Side-chain changes in a minibinder against a DUF2147 protein

The target was a DUF2147 domain-containing protein from Aquabacterium sp.

Target sequence: MARILSTFLRRGALALSCLAGAAHAGDLPALAGRWLTANGNLEVDFQPCGDAWCGKVIRELGNQSMSRPGEAMDAADRAPIVGRTLVSDLRPGNCNTADDITYSLPSDCGTWYGTIYNRENGRSYDTTLQVDGEGRLVVRPYVGLPFIGRTLLWTRADDGLAPTAAGKPDTAHTAQAAK

Starting binder sequence: MSSIEDLIRLIFKLLDAIENGNSFEEPVDLYEEIIEVAEELGISKEDLQMMISTFYKIRKALN

The predicted pose of the binder on its target:
Amino acid sequence: MARILSTFLRRGALALSCLAGAAHAGDLPALAGRWLTANGNLEVDFQPCGDAWCGKVIRELGNQSMSRPGEAMDAADRAPIVGRTLVSDLRPGNCNTADDITYSLPSDCGTWYGTIYNRENGRSYDTTLQVDGEGRLVVRPYVGLPFIGRTLLWTRADDGLAPTAAGKPDTAHTAQAAK
Amino acid sequence: MSSIEDLIRLIFKLLDAIENGNSFEEPVDLYEEIIEVAEELGISKEDLQMMISTFYKIRKALN
Repeated sequence: MARILSTFLRRGALALSCLAGAAHAGDLPALAGRWLTANGNLEVDFQPCGDAWCGKVIRELGNQSMSRPGEAMDAADRAPIVGRTLVSDLRPGNCNTADDITYSLPSDCGTWYGTIYNRENGRSYDTTLQVDGEGRLVVRPYVGLPFIGRTLLWTRADDGLAPTAAGKPDTAHTAQAAK
Repeated sequence: MSSIEDLIRLIFKLLDAIENGNSFEEPVDLYEEIIEVAEELGISKEDLQMMISTFYKIRKALN
């Protein structure tokens, strides 16, 4: 009895020392960090939340409508958005279940599944997230089946500055630098 | 009263809206209408999704 207990305690102590030193420090998913939404309205930071991943709004940069390009958003939910969770319950797809009947389902290991909130209409949708080969975050909200949805491209946030507010298009940067 | 023909027509409208790439709201609104019609007809959500997937596959194979 005592020998079996001491053997488990020694193995348990080795496992506990791994808690301090070896955990997760360098193995972040590609979606981790800060991203700008497709219309540039929001900067979203992806971080762990419980046993999943979440995207929290850290900056509001604009107010463009998603459904009416060029117009201001008339949001159904007018509550402040900074600090709220925009994307929730993100979990990796199953790499071992290839299935061609569901054309957007991840037979690949790079796709994440979760829920995205749309404050413009006040509704939440299922969504997939995947970082593509060009370093863009492919966000695809859908209803029912994954192919019943729309693809949005989010871009990684540089240094935390708003890209459209801070610098104007790249031609303006060149002219300003010459002064 | 909704019919099977009404459901099939709505499903093809949904598939057209997905292919056209307009707003996300149109596919969502059509899918919600399809759900309501399927419920009236006693079609389960699982069977409905199988129907939609089947029409999607057939349409892609013919195009």

All structures and effects on binding described here were predicted by computation, and none was measured.

1. The first step changed F to V at position 24, in the binder's second helix, and was expected to hurt binding. In the starting design, F24 lay against target residues Y125, P141, Y142, G149 and R150. With valine, the binder could not be placed reliably, perhaps because a short, branched side chain could not span that broad patch. The starting design remained the parent, the best design so far and the basis for the next step.

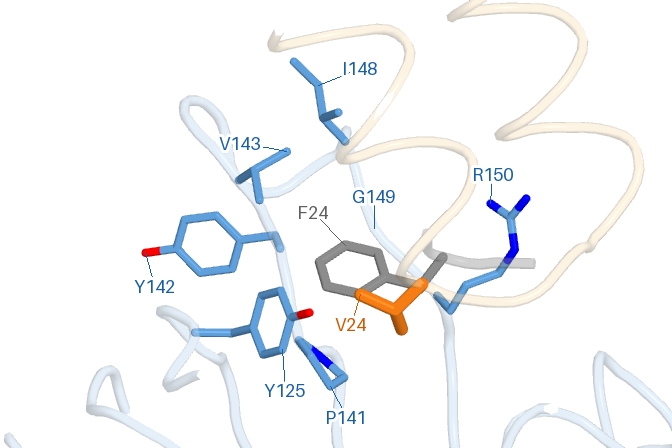
F to V at binder position 24 beside target Y125, P141, Y142, V143, I148, G149 and R150, with the old side chain gray, the new one orange and target residues blue. Here and below, any dashes link polar atoms that lie close in one sampled model; the discussion ignores those that don't recur across predictions.

2. Changing L to F at position 14, in the first helix, was expected to hurt severely. L14 had rested on target I148, and the variant had no dependable bound arrangement. Since both side chains are hydrophobic, the ring's size or shape was the likely difficulty. The parent was kept.

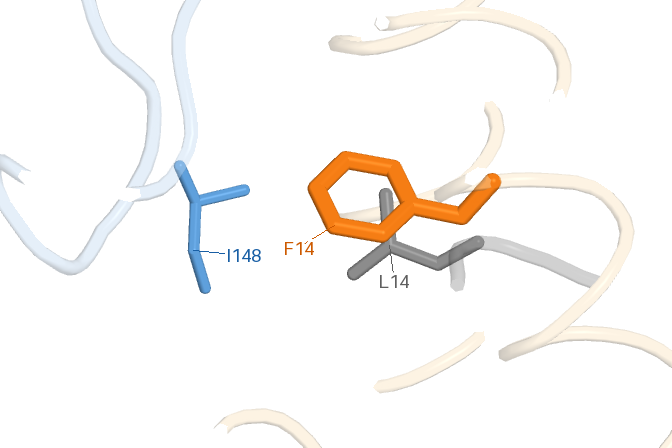
L to F at binder position 14, next to target I148.

3. Two changes, I to V at position 18 in the first helix and Q to L at position 49 in the third, were together expected to help. V18 kept the contacts of I18 with target F147 and I148. L49 touched target L145, as the glutamine had, and also reached G144, while binder L15 gained a contact with target F147. Leucine plausibly suited this nonpolar target loop better than a polar amide, although neither change was tested alone. The variant became the parent.

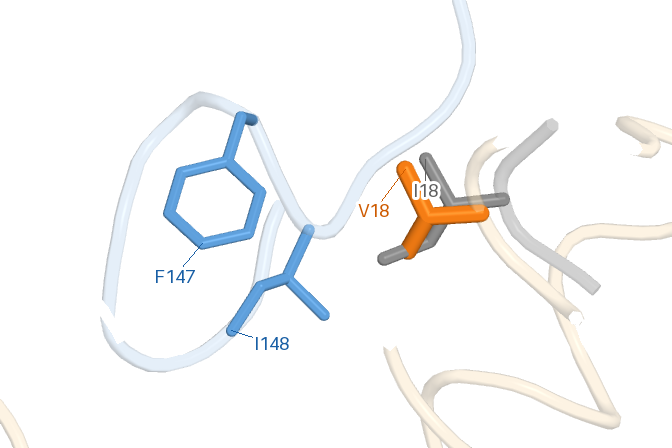
I to V at binder position 18, with target F147 and I148.

4. A change of F to Y at position 24 was expected to hurt and was not retained. Y24 still met target R150 but lost Y125, P141, Y142 and G149. Tyrosine adds only a hydroxyl, which suggested that the site lacked room or a hydrogen-bonding partner for a polar group at the ring's tip.

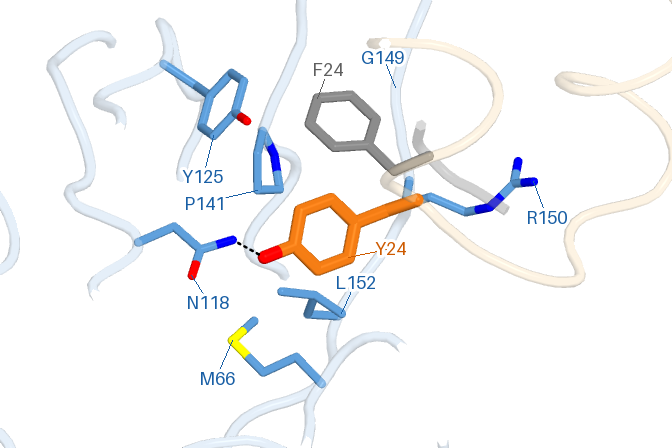
F to Y at binder position 24, among target M66, N118, Y125, P141, G149, R150 and L152.

5. In the first helix, E to Q at position 19 was expected to make little difference. Neither residue formed a consistent contact with the target, so the charge there probably mattered little. The parent kept E19.

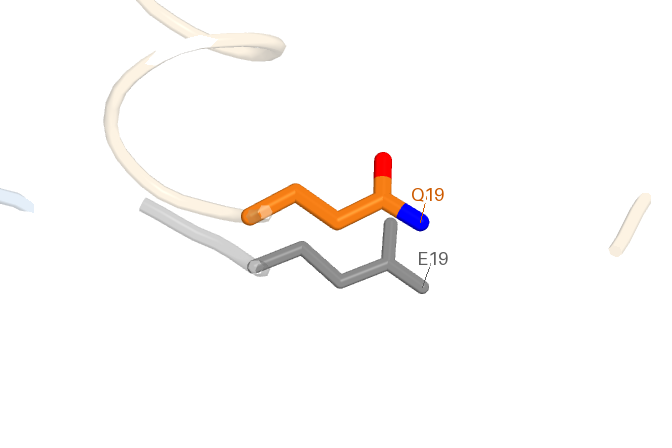
E to Q at binder position 19, with no target residue near enough to draw.

6. This step changed I to F at position 52, in the third helix, and was expected to hurt greatly. I52 had sat against target L145 and F147, whereas F52 met I148 instead. Binder V18 lost target F147 and binder L49 lost target L145, although binder N22 gained a backbone hydrogen bond to target R150. The bulkier ring appeared to disturb the fit around the target loop, and it was discarded.

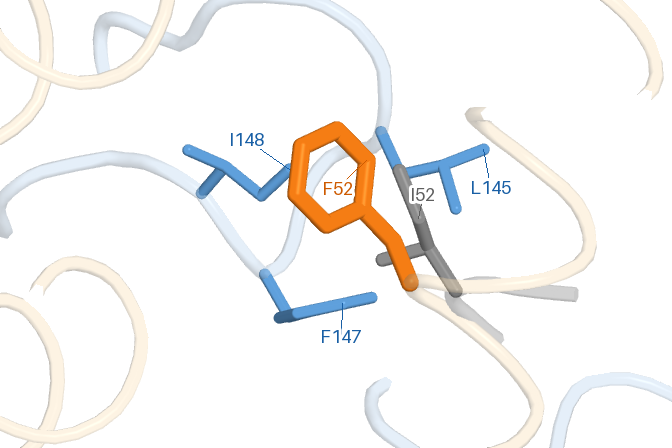
I to F at binder position 52, with target L145, F147 and I148.

7. Changing I to N at position 52 was expected to hurt badly. Where isoleucine had covered target L145 and F147, asparagine gave no reliable model of the complex. Alongside the previous step, this implied a need for both nonpolar character and moderate size. I52 stayed.

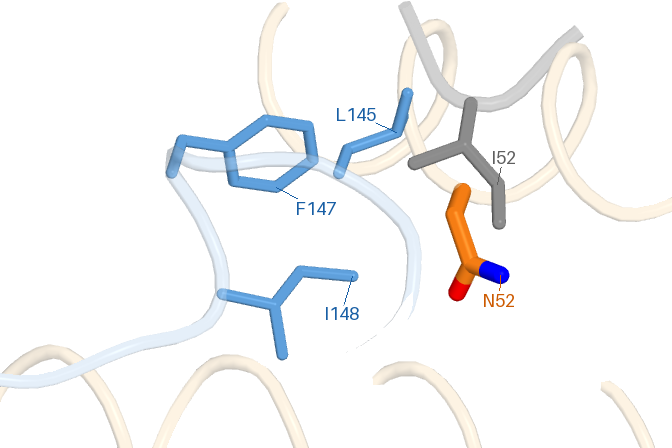
I to N at binder position 52, with target L145, F147 and I148.

8. The pairing of F to H at position 24 with Y to F at position 56, in the third helix, was expected to hurt severely. In the parent, F24 covered the patch around target Y125 and P141, and binder Y56 leaned on target F147. The variant's placement was uncertain. The smaller, more polar histidine may have suited its patch poorly, but its effect could not be separated from the loss of the Y56 hydroxyl. Both changes were dropped.

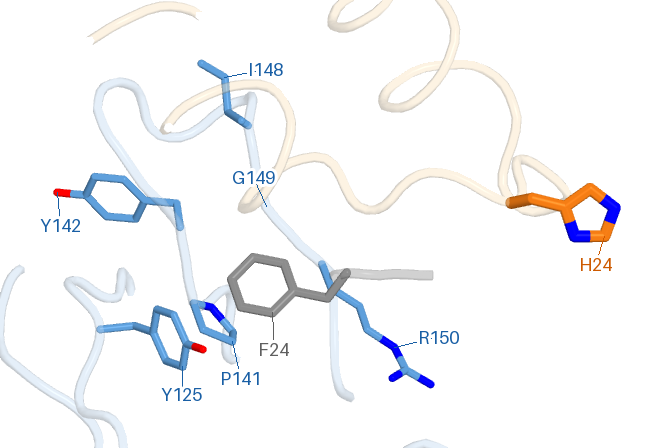
F to H at binder position 24, with the variant laid onto the parent's pose beside target Y125, P141, Y142, I148, G149 and R150.

9. A change of L to A at position 14 was expected to hurt greatly. No trustworthy bound structure emerged, and alanine's methyl group was probably too short to replace leucine against target I148. The parent was unchanged.

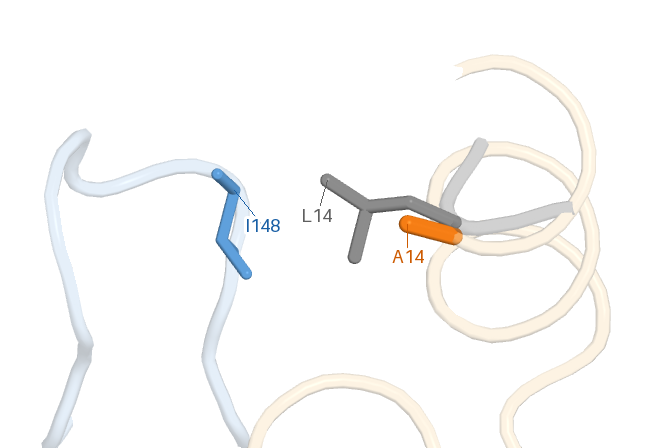
L to A at binder position 14, with the variant laid onto the parent's pose beside target I148.

10. Made together, L to M at position 14 and Y to T at position 31, in the second helix, were expected to hurt badly. L14 had touched target I148, and binder Y31 had covered target V143 and G144. The variant could not be positioned with confidence. Methionine's flexibility, threonine's shorter reach or both could have been responsible, and neither change was kept.

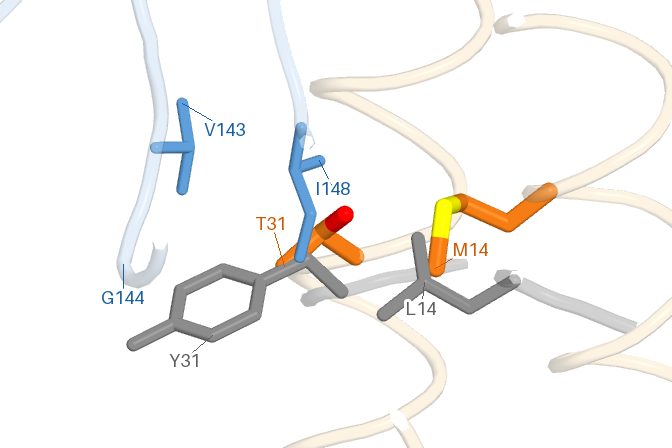
L to M at binder position 14 and Y to T at position 31, with target V143, G144 and I148.

11. Changing F to A at position 24 was expected to hurt severely. A24 held none of the ring's contacts with the patch around target Y125 and P141, and binder V18 also lost target I148. Removing the ring thus seemed to loosen the interface beyond its own site. F24 was retained.

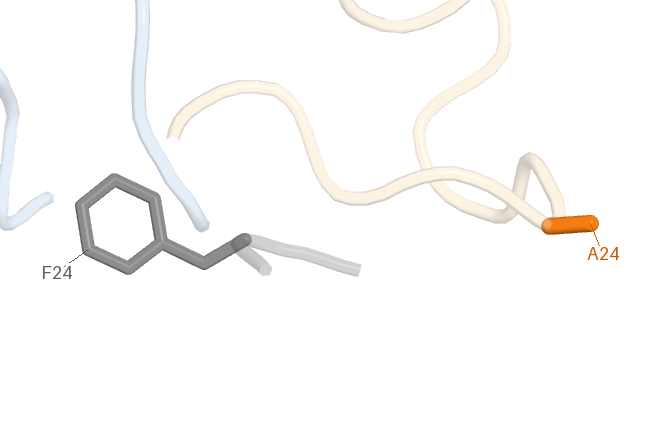
F to A at binder position 24, with the parent laid onto the new pose and no target residue near enough to draw.

12. This step combined E to Q at position 32, in the second helix, with L to K at position 49, and was expected to hurt. The neutral Q32 lost the salt bridge that E32 had made with target R123. K49 still lay against target G144 and L145, but brought a charge to a nonpolar surface. Either effect could have outweighed the new backbone hydrogen bond from binder N22 to target R150. The pair was set aside.

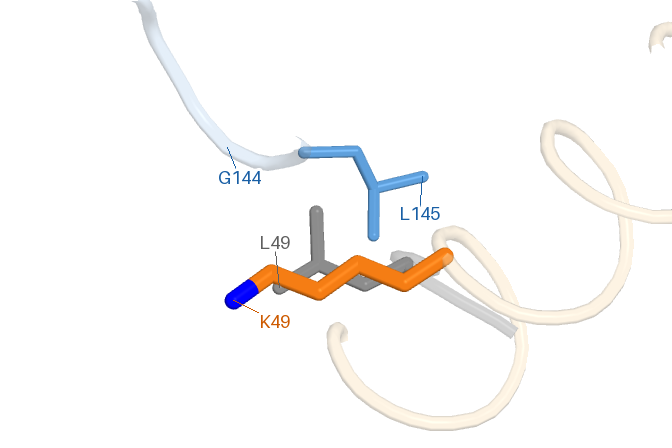
L to K at binder position 49, with target G144 and L145.

13. In the first helix, L to K at position 14 was expected to hurt greatly, and it left the bound arrangement unresolved. A charged side chain was presumably a poor partner for target I148. Larger, smaller and charged replacements had each fared far worse alone, pointing to a close fit for leucine, which was kept.

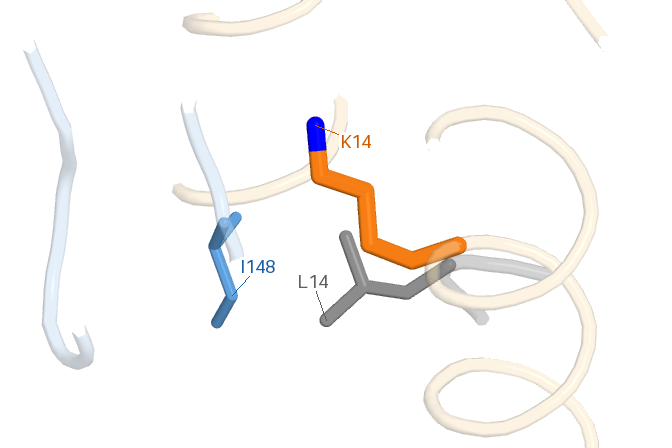
L to K at binder position 14, with the variant laid onto the parent's pose beside target I148.

14. A change of E to D at position 32 was expected to help. Both acids formed a salt bridge with target R123, so the contacts alone did not explain the gain. The shorter aspartate may have given up less freedom of movement in pairing. D32 was carried into the new parent.

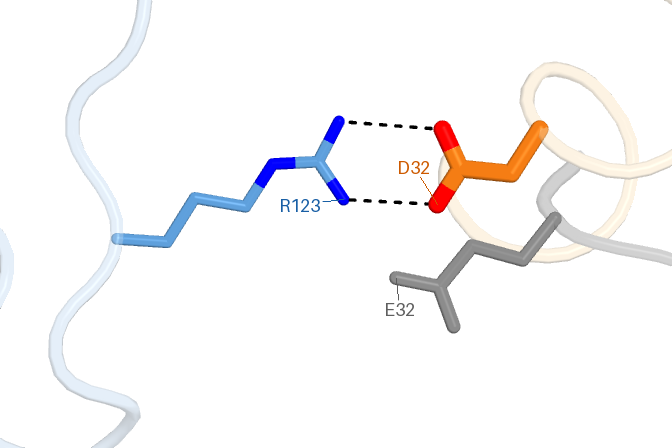
E to D at binder position 32, with target R123.

15. Changing S to K at position 2, in a loop at the binder's N terminus, was expected to leave binding about the same. Neither side chain engaged the target steadily, which probably explained the tolerance of an added charge. The parent kept S2.

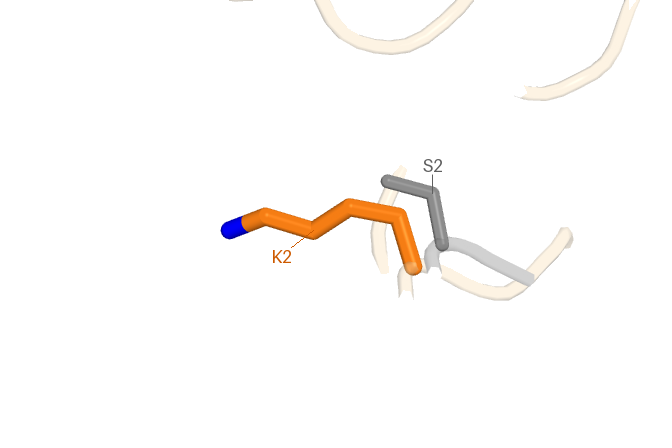
S to K at binder position 2, with no target residue near enough to draw.

16. In the second helix, P to K at position 27 was expected to help. Proline had only grazed target I148, whereas lysine donated a hydrogen bond to the backbone of target G149. Binder E25 also gained a salt bridge with target R150. These polar links probably secured the edge of the patch covered by binder F24, and the change was kept.

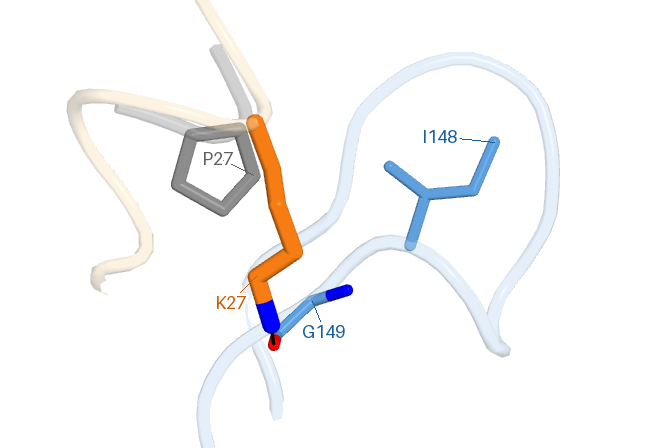
P to K at binder position 27, with target I148 and G149.

The best design overall came from step 16. It differed from the start at V18, K27, D32 and L49, was predicted to be a far better binder, and had a confidently modelled interface.

Final binder sequence: MSSIEDLIRLIFKLLDAVENGNSFEEKVDLYDEIIEVAEELGISKEDLLMMISTFYKIRKALN

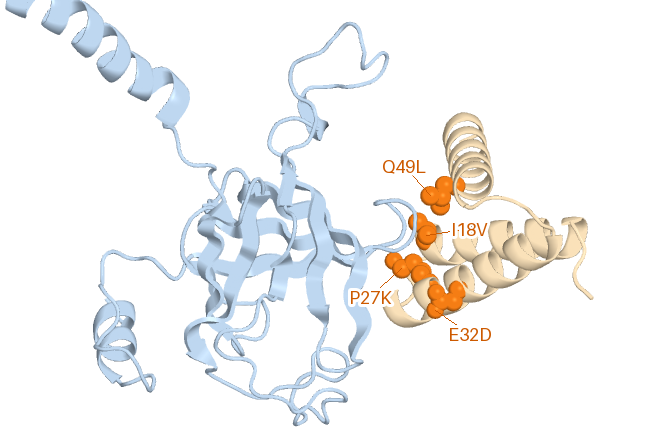
The whole final complex, with the target pale blue, the binder pale orange and the side chains that differ from the start as orange spheres.

Overall, the predictions favored closely fitted nonpolar side chains around the target loop from V143 to G149. On the binder, these were leucine at 14 against target I148, isoleucine at 52 against target L145 and F147, and phenylalanine at 24 across the neighbouring target strands. Every variant that altered one of these positions fared worse. Binder L15, V18 and Y56 also met target F147, binder V28 met target Y125 and V143, and binder Y31 and L49 met target G144, although their individual contributions were not isolated.

Around this core, the predictions favored an acid at binder position 32 facing target R123, with aspartate preferred to glutamate. They also favored a lysine at 27 reaching the target backbone at G149, accompanied by binder E25 pairing with target R150. They argued against added bulk or polarity at binder positions 14, 24 and 52, and against small side chains at 14 and 24. The changes outside the interface, at positions 2 and 19, brought no clear predicted benefit.